Side-chain changes in a minibinder against a Roseovarius acetyltransferase

The starting design is a 70-residue minibinder with a short strand and four helices. It sits with its first helix against a largely hydrophobic surface of the target, a probable acetyltransferase from Roseovarius.

Target sequence: MIRPFKAADREIVLNIWRDSSAVAHPFLGQDIMEKAETMIRDTLLDLAEIWVIEADGRPAGFVALLGNEVGGLFLHPDAMGRGLGRALMDHAVSLKGAVTLEVFRDNHIGRKFYARYGFKARGESLDAFSGHQVIRLDYTPG

Starting design: GSASSFGSLMSFIIRLLRKYGAKELLKKFSKEEIREIFEQHFEFVEDSPKLRKELEETHEEIEEGMKKLE

Along that helix, binder Leu9, Met10, Phe12, Ile13, Leu16 and Leu17 cover a patch that includes target Met39, Leu44, Leu47 and Leu66. The binder's strand reaches target Phe74 and Tyr114, its second helix lies by target Leu47, and its third by target Thr38 and Met39. Nothing here is measured; all structures and effects on binding are computed predictions.

The first mutant, p.Phe6Lys, is predicted to leave binding about the same. In the loop after the binder's strand, Phe6 rests against target Trp17, whereas lysine only grazes target Glu102, Asp127 and their neighbours. The ring appears dispensable, and the starting design remains the running best.

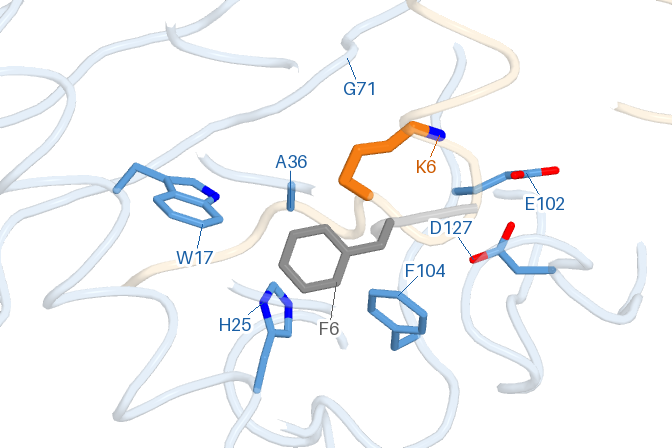
Binder p.Phe6Lys, with the old side chain in gray, the new one in orange, and target residues including Trp17, Glu102 and Asp127 in blue. Throughout, dashed lines are the polar contacts of just the one model drawn; the text goes by what most predictions agree on, which may be fewer bonds.

With p.Leu9Val, predicted binding hardly changes, and the substitution is not kept. The shorter first-helix side chain still meets target Ala36 but trades target Met39 and Ile40 for Phe129. Binder Ser8 gains a hydrogen bond to target Asp127, so gains may offset losses.

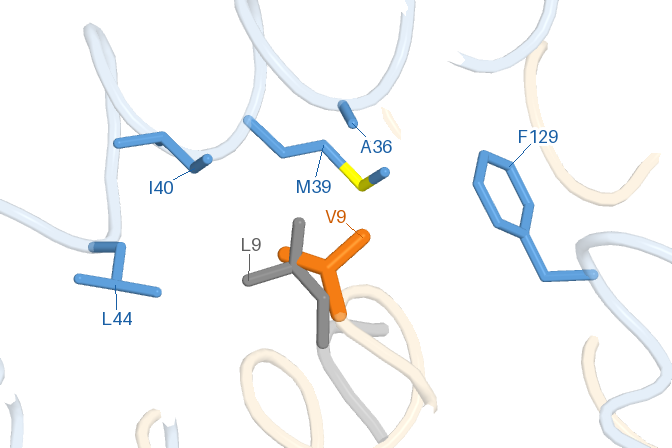
Binder p.Leu9Val beside target Ala36, Met39, Ile40 and Phe129.

In the second helix, p.Leu25Trp is predicted to impair binding greatly. Tryptophan touches target Leu47 just as leucine does, but binder Leu17 and Phe29 lose their hold on that residue. The bulky indole probably disturbs the side chains gathered around it.

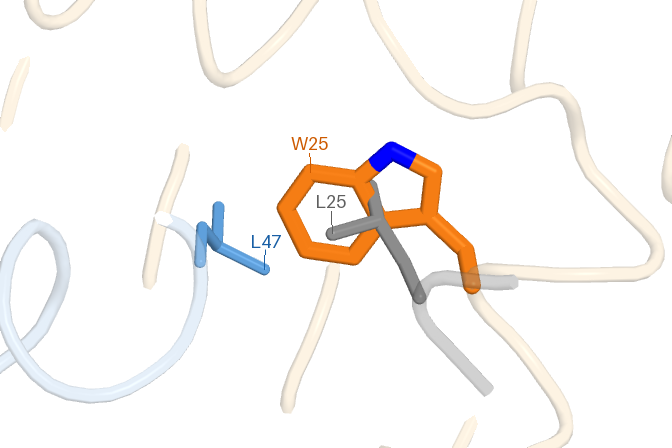
Binder p.Leu25Trp beside target Leu47.

Combining p.Leu9Val with p.Leu16Val is predicted to impair binding severely. Binder Val9 behaves as before, while Val16 keeps target Leu47 and Leu66 but no longer reaches Ala48, and binder Phe12 and Leu17 also lose packing. Since p.Leu9Val alone is neutral, the damage likely comes from p.Leu16Val or from shortening both. Valine has less reach than leucine and suits a helix less well.

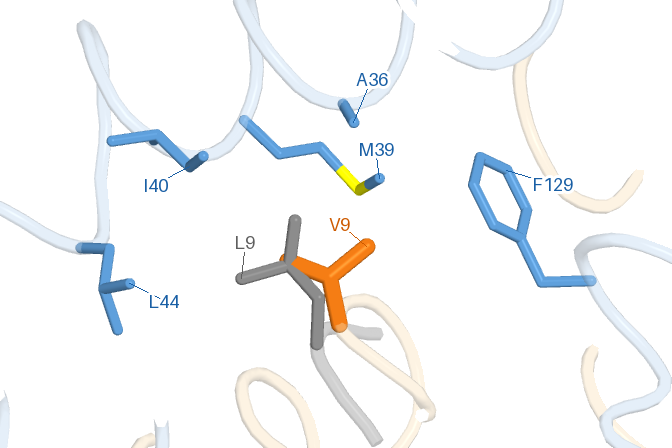
The p.Leu9Val site of the double mutant, with target Ala36, Met39, Ile40 and Phe129.

The mutant p.Leu17Gln is predicted to impair binding greatly. Binder Leu17 lies against target Thr43 and Leu47, where a polar amide would plausibly be a poor substitute for hydrocarbon. The mutant cannot be placed reliably on the target, so its contacts are unknown.

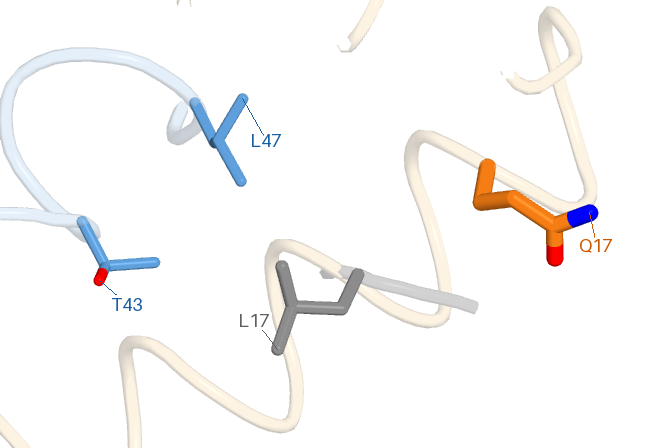
Binder p.Leu17Gln laid onto the earlier design's pose, with target Thr43 and Leu47.

Together, p.Ser8Thr and p.Ile13Leu are predicted to impair binding. In the loop before the first helix, threonine turns a marginal contact into a hydrogen bond with target Glu102 and packing against target Asp127 and Val134. Binder Leu13 keeps isoleucine's partners, target Met39, Thr43 and Leu44, but binder Phe12 loses target Leu65 and binder Leu17 loses target Thr43. Poorer seating of the helix may outweigh the loop's gains, though neither substitution is isolated.

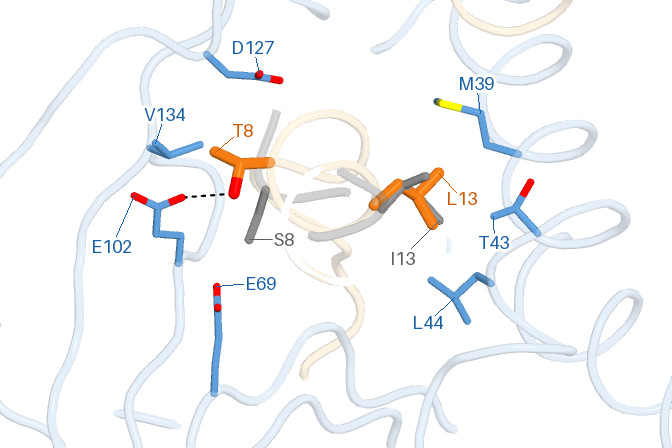
Binder p.Ser8Thr and p.Ile13Leu, with target Met39, Thr43, Leu44, Glu102 and Asp127.

For p.Leu17Val, the prediction is impaired binding. Valine is hydrophobic but scarcely reaches target Thr43 and Leu47. The penalty is smaller than with glutamine, suggesting that this position needs both nonpolar character and length.

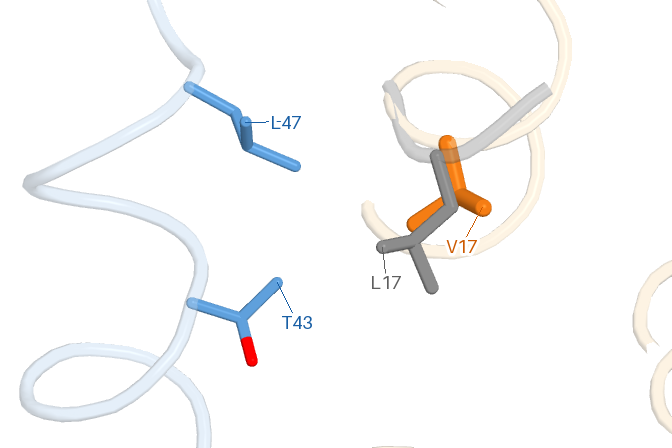
Binder p.Leu17Val beside target Thr43 and Leu47.

The pair p.Phe12Leu and p.Phe44His is predicted to impair binding sharply. Binder Phe12 normally nestles among target Leu44, Leu65, Leu66, Glu69 and Gly71, while binder Phe44, in the third helix, covers target Lys35, Thr38 and Met39. No dependable arrangement emerges for the mutant. Lost hydrophobic surface is a likely cause, but it cannot be assigned to either site.

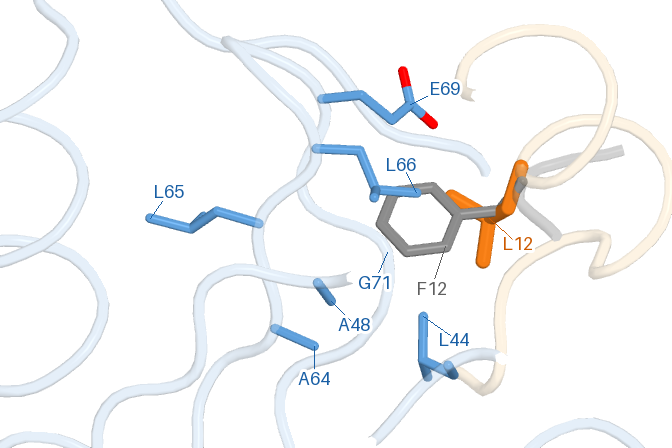
The p.Phe12Leu site, with target Leu44, Leu65, Leu66, Glu69 and Gly71.

The substitution p.Met10Leu makes little difference to predicted binding and is not retained. Leucine meets target Met39 and Phe129 as methionine does. Some packing is lost elsewhere, but either nonpolar side chain seems adequate at this first-helix position.

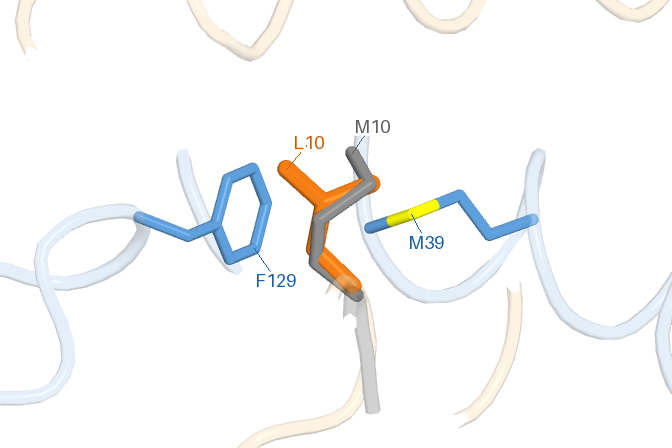
Binder p.Met10Leu beside target Met39 and Phe129.

A mutant carrying p.Phe6Arg and p.Phe44Leu is predicted to impair binding. Binder Arg6 leaves target Trp17, lies along target Gly72 and Phe74, and hydrogen-bonds to the backbone of target Gly71. Binder Leu44 keeps target Lys35 and Met39, but both it and binder Gln40 lose target Thr38. As position 6 tolerates lysine, suspicion falls on p.Phe44Leu, although it is not tested alone.

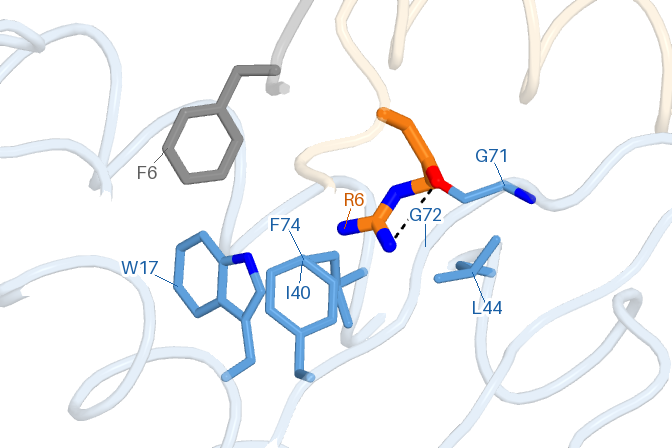
The p.Phe6Arg site, with the old binder laid onto the new pose, beside target Trp17, Gly71, Gly72 and Phe74.

Introducing p.Ser48Trp is predicted to impair binding greatly. Binder Ser48, in the loop after the third helix, only brushes target Ala128. There may be no room for tryptophan, but the mutant's placement is too uncertain to show the cause.

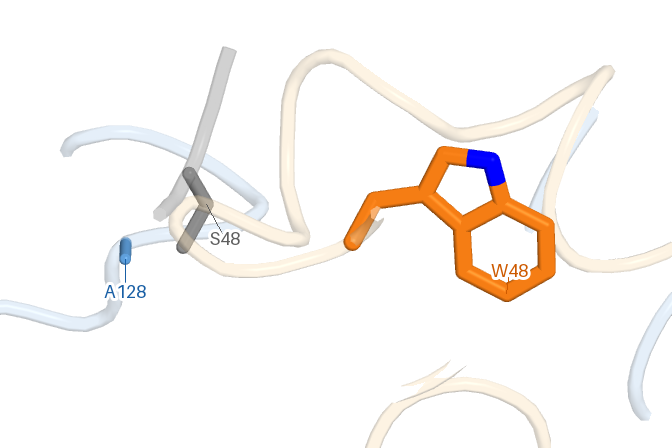
Binder p.Ser48Trp laid onto the earlier design's pose, with target Ala128.

Near the end of the first helix, p.Lys19Glu is predicted to improve binding. Both side chains lean on target Leu66, so the local contact does not explain the gain. Farther away, binder Ser4 adds a hydrogen bond to the backbone of target Leu75, and binder Ala3 and Phe6 pick up target Leu73 and His25, respectively. The charge reversal may act indirectly on how the binder settles. This mutant becomes the running best.

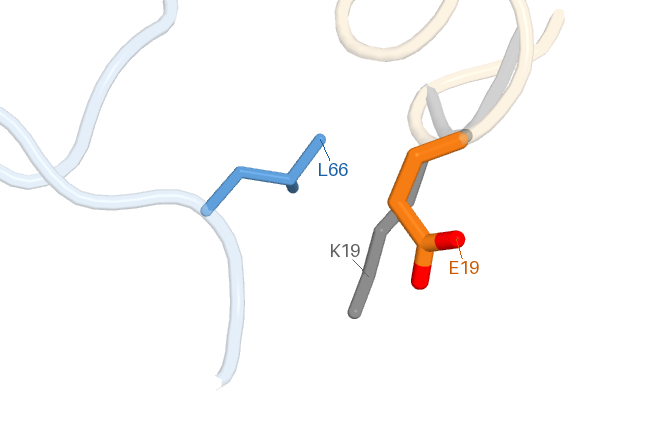
Binder p.Lys19Glu beside target Leu66.

On this background, p.Phe6Gly with p.Ser8Gly leaves predicted binding about level and is not kept. The binder loop gives up its packing on target Trp17, His25, Leu28, Phe74 and Phe104 and its hydrogen bonds to target Glu102. These side chains may contribute little, or a new hydrogen bond from binder Gln40 to target Asp42 may compensate.

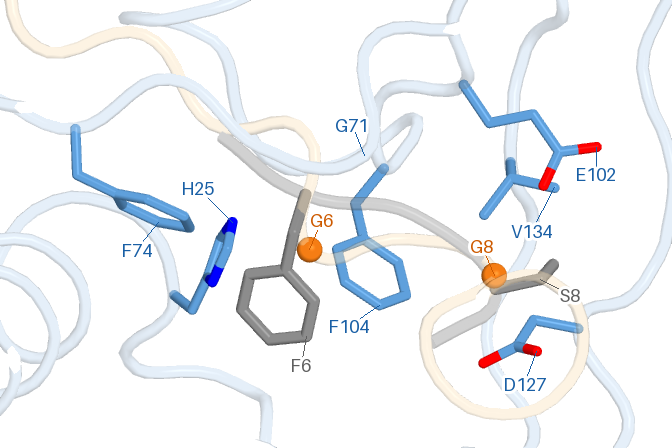
Binder p.Phe6Gly and p.Ser8Gly, with target His25, Phe74, Glu102, Phe104 and Asp127.

The third-helix substitution p.Glu33Arg is predicted to have little effect on binding. Glutamate has no steady partner, whereas arginine forms a salt bridge with target Asp42. Meanwhile the binder's strand loses hydrogen bonds to target Leu75 and Tyr114, perhaps cancelling the benefit. The running best is unchanged.

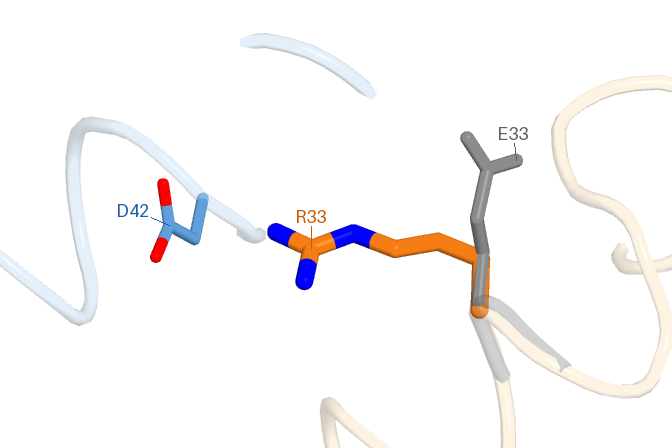
Binder p.Glu33Arg beside target Asp42.

When p.Tyr20Ala accompanies p.Glu33Arg, the pair is predicted to improve binding. Binder Tyr20, at the end of the first helix, lies on target Leu47 and hydrogen-bonds to its backbone; alanine hardly reaches it. Binder Arg33 again pairs with target Asp42, and binder Phe6 exchanges target His25 and Leu28 for Ile40, Leu44 and Gly71. Because p.Glu33Arg alone is neutral, removing the tyrosine seems to matter, by itself or with the salt bridge, perhaps by easing crowding. Both substitutions join the running best.

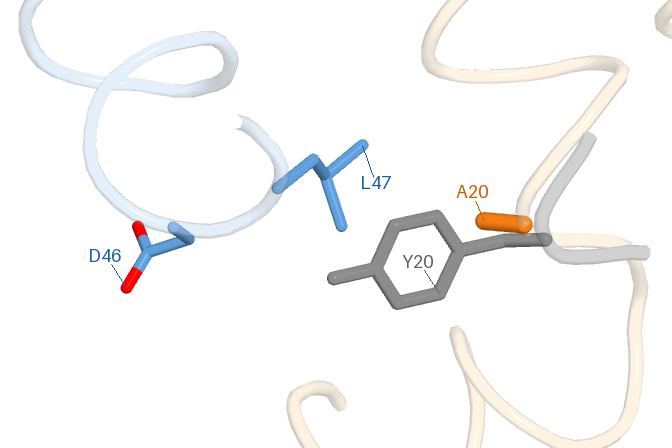
The p.Tyr20Ala site, with target Asp46 and Leu47.

Made singly on the new running best, p.Phe6Gly is predicted to be neutral and is not adopted. The ring's packing against target Trp17, Ile40, Leu44 and Phe74 gives way to glancing contacts. Even a well-surrounded side chain can apparently add little.

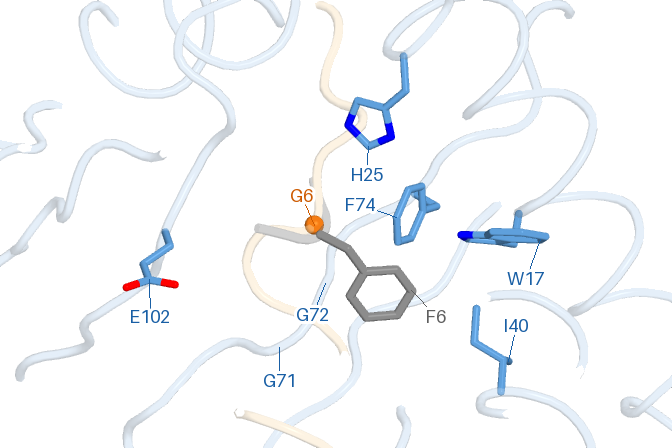
Binder p.Phe6Gly, with target Trp17, Ile40, Gly71, Gly72 and Phe74.

The combination of p.Ala3Val and p.Leu25Phe is predicted to impair binding severely. In the strand, binder Val3 keeps target Phe113 and adds Leu73. Binder Phe25 still touches target Leu47, but binder Leu17 and Lys28 lose that residue, and Lys28 also loses its hydrogen bond to the backbone of target Asp46. The resemblance to p.Leu25Trp suggests crowding by the ring, though the valine may contribute.

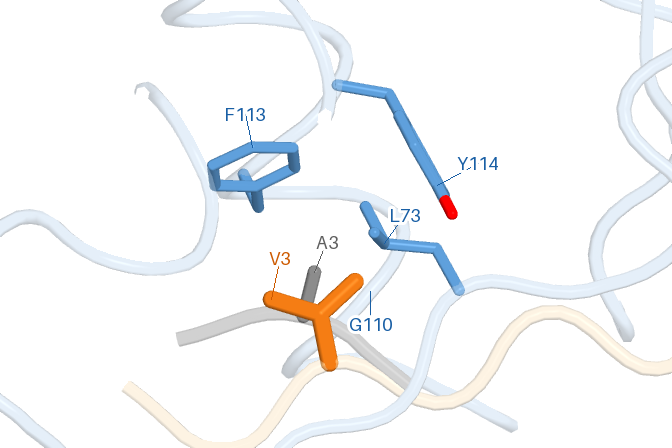
The p.Ala3Val site, with target Leu73, Gly110, Phe113 and Tyr114.

With p.Arg15His, predicted binding stays about the same, so the running best stands. Binder Arg15, in the first helix, forms a salt bridge with target Glu69 but lies near the positive target Arg136. Histidine only skims target Leu66, and losing an attraction and a repulsion together may balance out.

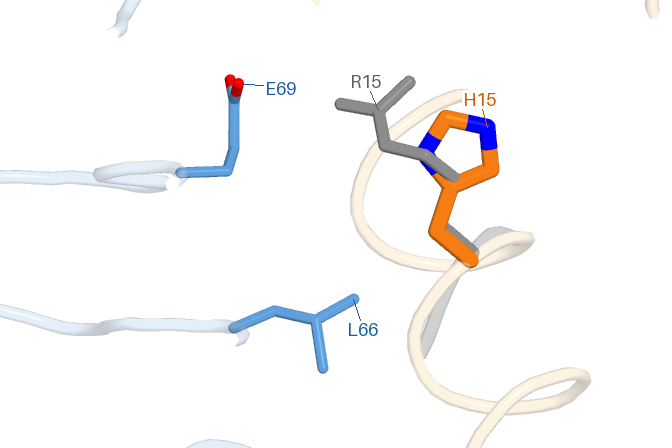
Binder p.Arg15His beside target Leu66 and Glu69.

The best design overall carries p.Lys19Glu, p.Tyr20Ala and p.Glu33Arg. Together they are predicted to improve binding greatly over the start, and the interface is modelled with confidence.

Final design: GSASSFGSLMSFIIRLLREAGAKELLKKFSKERIREIFEQHFEFVEDSPKLRKELEETHEEIEEGMKKLE

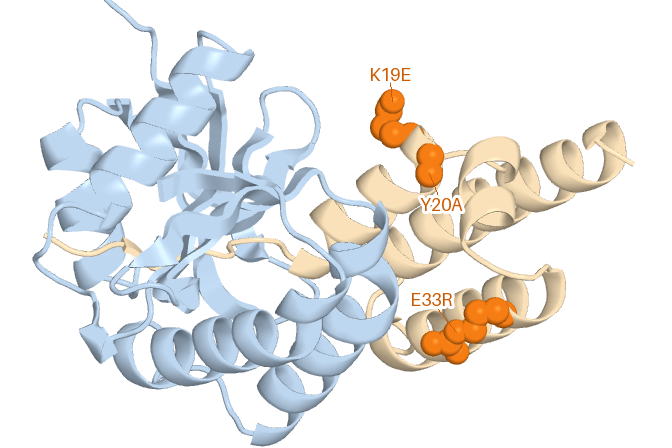
The whole final complex, with the target in pale blue, the binder in pale orange, and side chains that differ from the start as orange spheres.

Against this target, the predictions favor a hydrophobic first helix fitted closely to target Met39, Thr43, Leu44, Leu47 and Leu66. Binder positions 17 and 25 do best with leucine, and probably so does 16. Paired substitutions give less direct support for keeping binder Phe12, Ile13 and Phe44. Binder positions 6, 9, 10 and 15 are more forgiving. Around this core, the predictions favor glutamate at binder position 19, and a small alanine at 20 together with arginine at 33, facing target Asp42. They argue against shorter side chains at binder positions 16 and 17, a polar one at 17, aromatic bulk at 25 and tryptophan at 48.